# Designing a minibinder for a Campylobacterales DUF3944 protein

A tyrosine on one of the target's helices sits in the middle of this site, with side chains from two binder helices gathered around its ring. The target is a DUF3944 domain-containing protein from Campylobacterales, and the binder is a 70-residue, three-helix minibinder. Nothing here rests on binding measurements: every structure and outcome is a prediction.

Target sequence: MTKNQEIYRKQLLCKIHTHPRYKNIKQNEAWEDFLYYRFSVNSSKELSINELKILLDILEGKRKDELNLAIDFKGRAMLLSNAKSQKQEIYLKALLEELDMPLLSFYLLCKKTLKKTILKLEDLNKKDTTIMIMVCEKILKTRTLRK

Starting binder: SLSYEEKKERRARNFLANLEFAKAQNGGSLSSQTLARALDKFIELMKRRGFAKDTDELYERMMKKILASQ

This is the structural model for those sequences.
Amino acid sequence: MTKNQEIYRKQLLCKIHTHPRYKNIKQNEAWEDFLYYRFSVNSSKELSINELKILLDILEGKRKDELNLAIDFKGRAMLLSNAKSQKQEIYLKALLEELDMPLLSFYLLCKKTLKKTILKLEDLNKKDTTIMIMVCEKILKTRTLRK
Amino acid sequence: SLSYEEKKERRARNFLANLEFAKAQNGGSLSSQTLARALDKFIELMKRRGFAKDTDELYERMMKKILASQ
Repeated sequence: MTKNQEIYRKQLLCKIHTHPRYKNIKQNEAWEDFLYYRFSVNSSKELSINELKILLDILEGKRKDELNLAIDFKGRAMLLSNAKSQKQEIYLKALLEELDMPLLSFYLLCKKTLKKTILKLEDLNKKDTTIMIMVCEKILKTRTLRK
Repeated sequence: SLSYEEKKERRARNFLANLEFAKAQNGGSLSSQTLARALDKFIELMKRRGFAKDTDELYERMMKKILASQ
């Protein structure tokens, strides 16, 4: 790092550490977690100059605050081929209603079955929806054979 | 000086506060994909901070709070 970069970095850190939002977050013993959720670091010392600029913009409200700032450029482009059909979604919803399964219980089942965190039915892809339909059908069949 | 339970609840409170901070700068909401990634990140943090035995309860509790706020 050059002398000019070192000076600029110190200036950025000074602006961050004197910012009212920083002081509030630090007073609540939350600064380490604030950095963790946005940059996956525990200290401002680990941030590049570019990341410090982003951090300052977030504190100043000049930038959208997208938690987990890693850009998953390729993952977004690949989702279209895996989208479930409207019919699958309707059928899954009907199964959950017949089972009287709350969505919280279903999302926990998704975590157990798929090893994925799902917080909205529409976020299940075609393959995962097929798996969860099969699991729910098995649960329903077990209930109807209980006599 | 803080107890195990106090440190645990501080981290949980910080997680929810970070969701609210981000929502405020994203037009009042976060996508379900962003919330899902954040929840996974919270659980990983809790494991690293020595709260691994509580992660099943924490996961369910935070998921419930996220769903209630949507």

That tyrosine is target Tyr37. Each round mutates the parent sequence, meaning the best binder so far, and is judged against it.

## Round 1: L45V

Binder Leu45, on helix 2, rests against target Tyr36. Swapping in valine is predicted to leave a weaker binder, so leucine stays. The variant cannot be placed on the target with confidence. Valine is shorter and less suited to helices, and may fail to reach the ring.

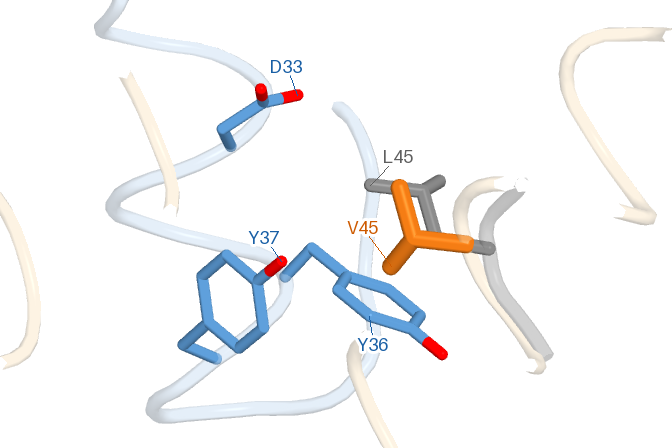
L45V overlaid on the parent's pose, with the old side chain gray, the new one orange, and target Asp33, Tyr36 and Tyr37 blue. Each close-up shows one of several predicted models, with close polar atoms joined by dashes; a bond that most other predictions lack is treated as absent in the text.

## Round 2: N18I

Binder Asn18, on helix 1, lies against target Phe34 and Tyr37 and hydrogen-bonds to target Arg38. The prediction marks N18I as a far worse binder, and it is dropped. No reliable pose emerges. Isoleucine's side chain cannot hydrogen-bond, and its branched shape may crowd the target's rings.

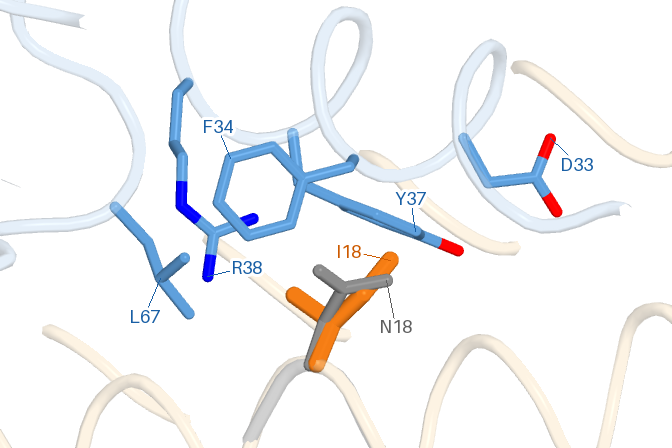
N18I overlaid on the parent's pose, near target Phe34, Tyr37 and Arg38.

## Round 3: R37S+L45I

On helix 2, binder Arg37 grazes target Asn68, while binder Leu45 meets target Tyr36. When it comes to R37S+L45I, predicted binding gets worse, and neither mutation is kept. The variant's placement is uncertain. Isoleucine branches near the backbone as valine does and may fit poorly, but this round cannot separate the two changes.

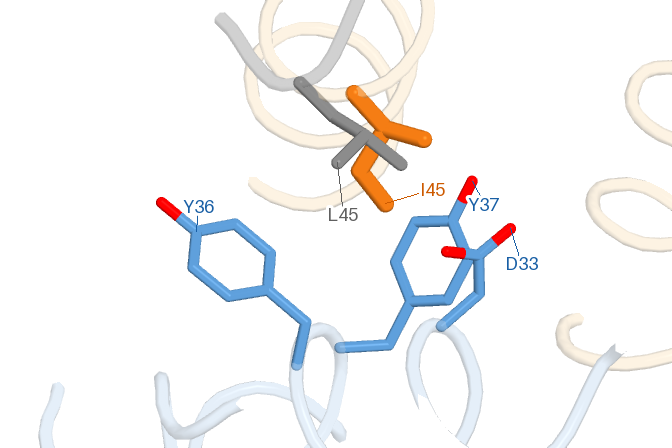
L45I beside target Asp33, Tyr36 and Tyr37.

## Round 4: N18S

Serine replaces binder Asn18, which contacts target Phe34, Tyr37 and Arg38. The binder with N18S is a stronger predicted hit than the parent sequence, and takes its place.

Binder Ser18 gives up target Phe34 but still touches Tyr37, and now hydrogen-bonds to target Arg38 through both backbone and side chain. A smaller polar residue plausibly lets helix 1 settle closer to the arginine. Elsewhere, binder Ser32 leaves target Lys120, and binder Ser32 and Gln33 lose their hydrogen bonds to target Asp123.

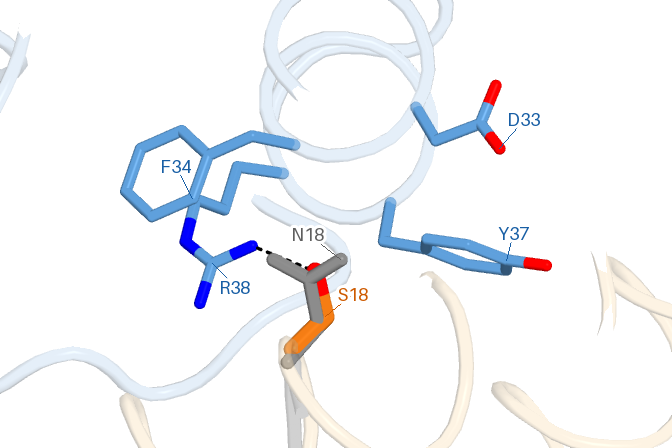
N18S among target Asp33, Phe34, Tyr37 and Arg38.

## Round 5: R11H+L45F

Binder Arg11, on helix 1, forms salt bridges with target Glu32 and Asp33, and binder Leu45 leans on target Tyr36. Altering the binder by R11H+L45F loosens its modelled grip, so the parent sequence stands.

Binder His11 hydrogen-bonds to target Asp33 without the salt bridges, while binder Phe45 covers target Asp33 and Tyr36. The backbone of binder Lys41 loses its hydrogen bond to target Tyr36. Lost charge pairing is a plausible cost, though either mutation could contribute.

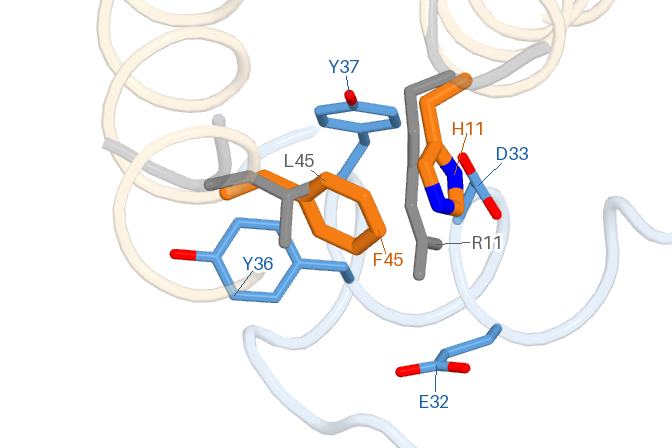
R11H+L45F with target Glu32, Asp33, Tyr36 and Tyr37.

## Round 6: R11H

Here only binder Arg11, the partner of target Glu32 and Asp33, changes. Swapping in histidine is expected to leave a much weaker binder, and arginine is retained.

Binder His11 hardly reaches target Asp33, although binder Arg49 picks up a salt bridge to it. Short and mostly uncharged, histidine seems a poor match for this acidic patch. The milder loss in round 5 suggests that binder Phe45 partly cushions the change.

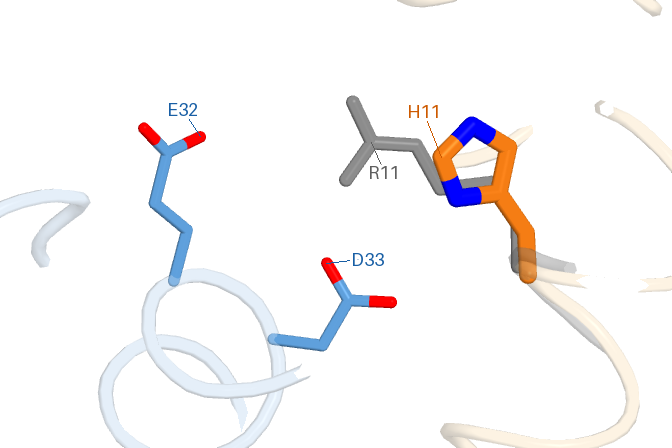
R11H facing target Glu32 and Asp33.

## Round 7: K41R

Binder Lys41, on helix 2, lies across target Tyr36 and Tyr37, hydrogen-bonding to their backbones and to target Ser40 and Asn68. K41R is computed to be a worse binder and is set aside.

Arginine preserves most of this network but loses the hydrogen bonds to target Asn68 and the Tyr37 backbone. Since the charge is unchanged, its broad, flat tip probably fits less well than lysine's compact amine.

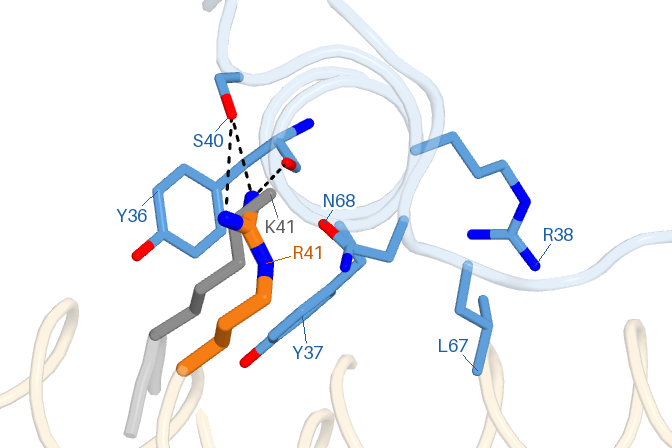
K41R with target Tyr36, Tyr37, Ser40 and Asn68.

## Round 8: N14F+L45F

Binder Asn14, on helix 1, sits against target Ala30 and Asp33, hydrogen-bonding to the latter and to the target's Glu29 backbone. Binder Leu45 touches target Tyr36. With N14F+L45F, modelled binding gets worse, and the pair is discarded.

The binder adopts a different pose in which neither phenylalanine keeps a lasting target contact. Added bulk and lost hydrogen bonds may together disfavor the original arrangement.

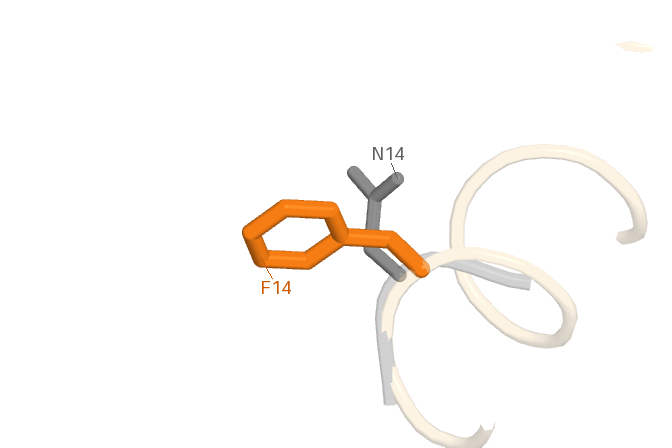
N14F, with the parent superposed on the new pose and no target residue near enough to draw.

## Round 9: R10A+L19F

On helix 1, binder Arg10 forms a salt bridge with target Glu29, and binder Leu19 brushes target Leu67. The binder with R10A+L19F is a weaker predicted hit than the parent sequence, which carries on.

Neither new residue engages the target consistently. Binder Phe21 also loses target Ile58, and binder Gln25 its hydrogen bond to target Arg21. The missing salt bridge, a nudge from the larger ring, or both could be responsible.

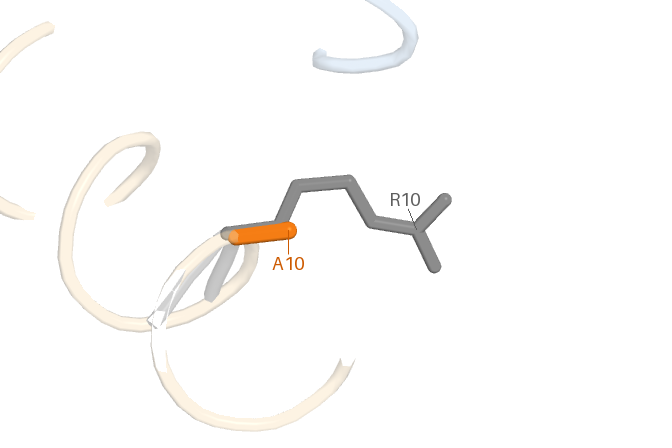
R10A, with the parent superposed on the new pose and no target residue within drawing range.

## Round 10: Q25R+T34A

Binder Gln25, at the end of helix 1, touches target Asp65 and has hydrogen bonds that include target Arg21 and the Ile58 backbone. Binder Thr34, on helix 2, meets target Leu67. Altering the binder by Q25R+T34A greatly loosens its predicted grip, and both are rejected.

No dependable pose is found. Arginine may be repelled by target Arg21 while alanine removes packing, but their shares are unknown.

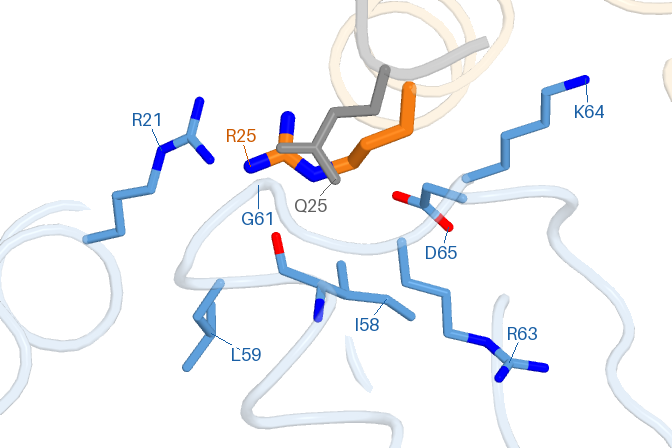
Q25R overlaid on the parent's pose, near target Arg21, Ile58, Arg63 and Asp65.

## Round 11: S29K+Y59K

Binder Ser29, in the loop after helix 1, and Tyr59, on helix 3, have no persistent target contact in the parent sequence, although Tyr59 touches target Leu108, Lys111 and Thr117 in the starting design. Swapping in S29K+Y59K is predicted to leave a much stronger binder. It becomes the parent sequence, with N18S retained.

Neither lysine holds onto the target, so contacts do not explain the gain, and neither can be credited alone. Extra positive charge might complement the site's acidic residues from a distance.

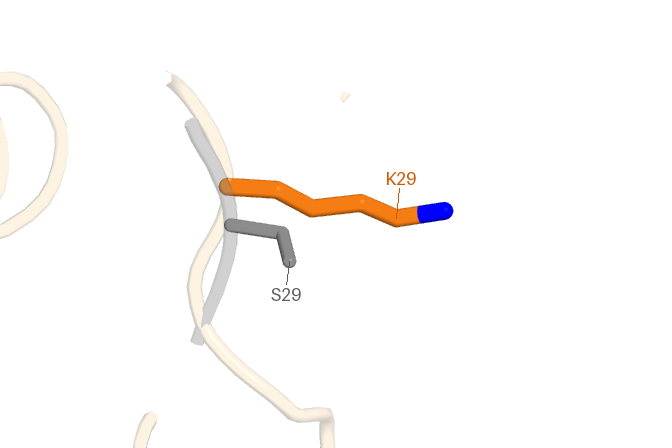
S29K, with no target residue close enough to show.

## Round 12: F21P+R37L

Binder Phe21, on helix 1, nestles among target Arg21, Phe34 and Ile58, while binder Arg37 skims target Asn68. The prediction marks F21P+R37L as a far worse binder, and it goes no further.

Binder Pro21 touches target Asp65 instead, binder Leu37 rests on target Asn68, and binder Asn14 loses its hydrogen bonds. Proline removes the aromatic ring and may distort the helix, though its effect is not isolated.

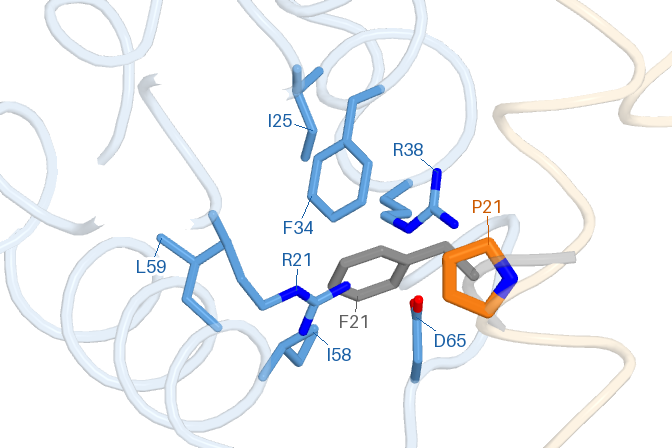
F21P with target Arg21, Phe34, Ile58 and Asp65.

## Round 13: F21Y

This mutation adds a hydroxyl to binder Phe21, the ring against target Arg21, Phe34 and Ile58. When it comes to F21Y, predicted binding gets worse, so phenylalanine remains.

The tyrosine hydrogen-bonds to target Arg21 and adds contact with target Ile25 and Asp65, but loses Ile58. Accommodating the hydroxyl may pull the ring from its hydrophobic seat.

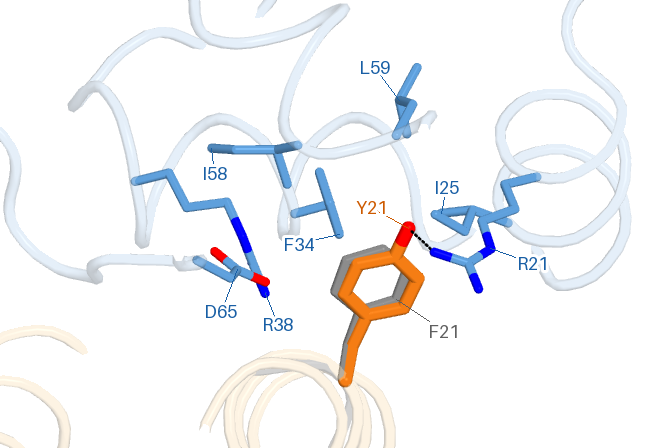
F21Y, with the parent superposed on the new pose, near target Arg21, Ile25, Phe34, Ile58 and Asp65.

## Round 14: R37S

Binder Arg37 makes only glancing contact with target Asn68. The binder with R37S is a weaker computed hit than the parent sequence and is not kept.

Serine gains a hydrogen bond to target Asn68, so the contacts do not account for the decline. Lost positive charge or a less stable helix might.

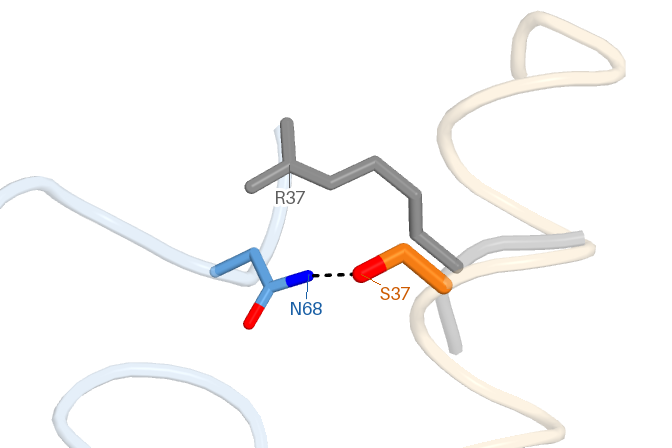
R37S beside target Asn68.

## Round 15: S18Y

Binder Ser18 touches target Tyr37 and hydrogen-bonds to target Arg38. Altering it to tyrosine sharply loosens the binder's predicted grip, and serine stays.

The complex cannot be modelled confidently. Taken with asparagine, isoleucine and serine, tyrosine's result suggests a tight space best filled by a small polar residue.

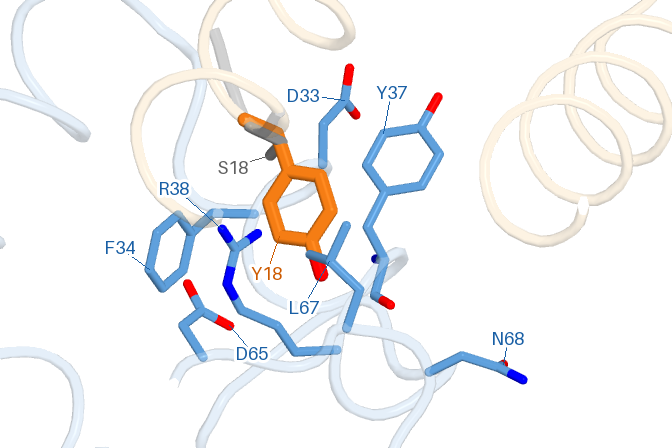
S18Y overlaid on the parent's pose, near target Phe34, Tyr37, Arg38 and Leu67.

## Round 16: T34I+R48Q

On helix 2, binder Thr34 lies against target Leu67, and binder Arg48 just reaches target Tyr36. Swapping in T34I+R48Q is predicted to leave about as good a binder, and the parent sequence is unchanged.

Binder Ile34 touches target Glu66 as well as Leu67, while binder Gln48 has no regular partner. These positions may be tolerant, or their effects may cancel.

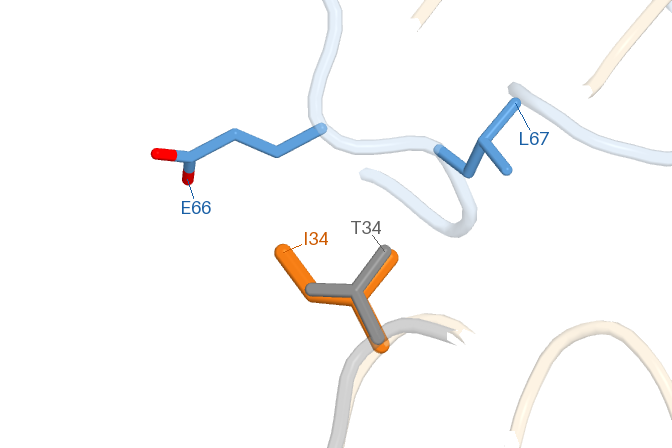
T34I beside target Glu66 and Leu67.

## The final design

The best design overall is N18S+S29K+Y59K, from round 11. It is predicted to bind far better than the start, with a confidently modelled interface that no longer includes the starting contacts of helix 3.

Final binder: SLSYEEKKERRARNFLASLEFAKAQNGGKLSSQTLARALDKFIELMKRRGFAKDTDELKERMMKKILASQ

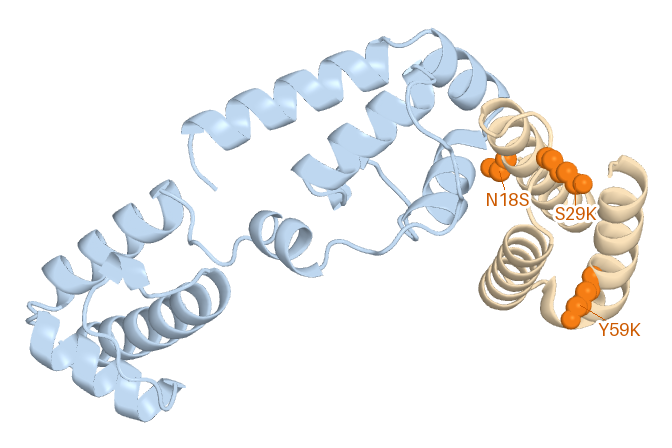
The final complex, with the target pale blue, the binder pale orange and the side chains of N18S+S29K+Y59K as orange spheres.

## What this target wants

The predictions favor a binder that surrounds target Tyr36 and Tyr37, using binder Phe15, Ser18, Lys41, Phe42 and Leu45. Binder position 18 does best small and polar, bonding to target Arg38. Lysine is preferred to arginine at 41, and leucine to valine at 45.

On one side, binder Phe21 supplies a nonpolar ring for target Phe34 and Ile58, while binder Gln25 and Asn26 hydrogen-bond to the target's backbone. On the other, binder Arg10, Arg11, Asn14 and Arg49 meet the acidic patch of target Glu29, Glu32 and Asp33. Lysines at binder positions 29 and 59, taken together, and arginine at 37 are also favored, for reasons the contacts leave open.

The predictions argue against bulk at binder position 18, histidine at 11 and tyrosine at 21, and probably against proline there too. They also caution against judging a mutation by a new hydrogen bond alone, since F21Y and R37S each gain one yet weaken predicted binding.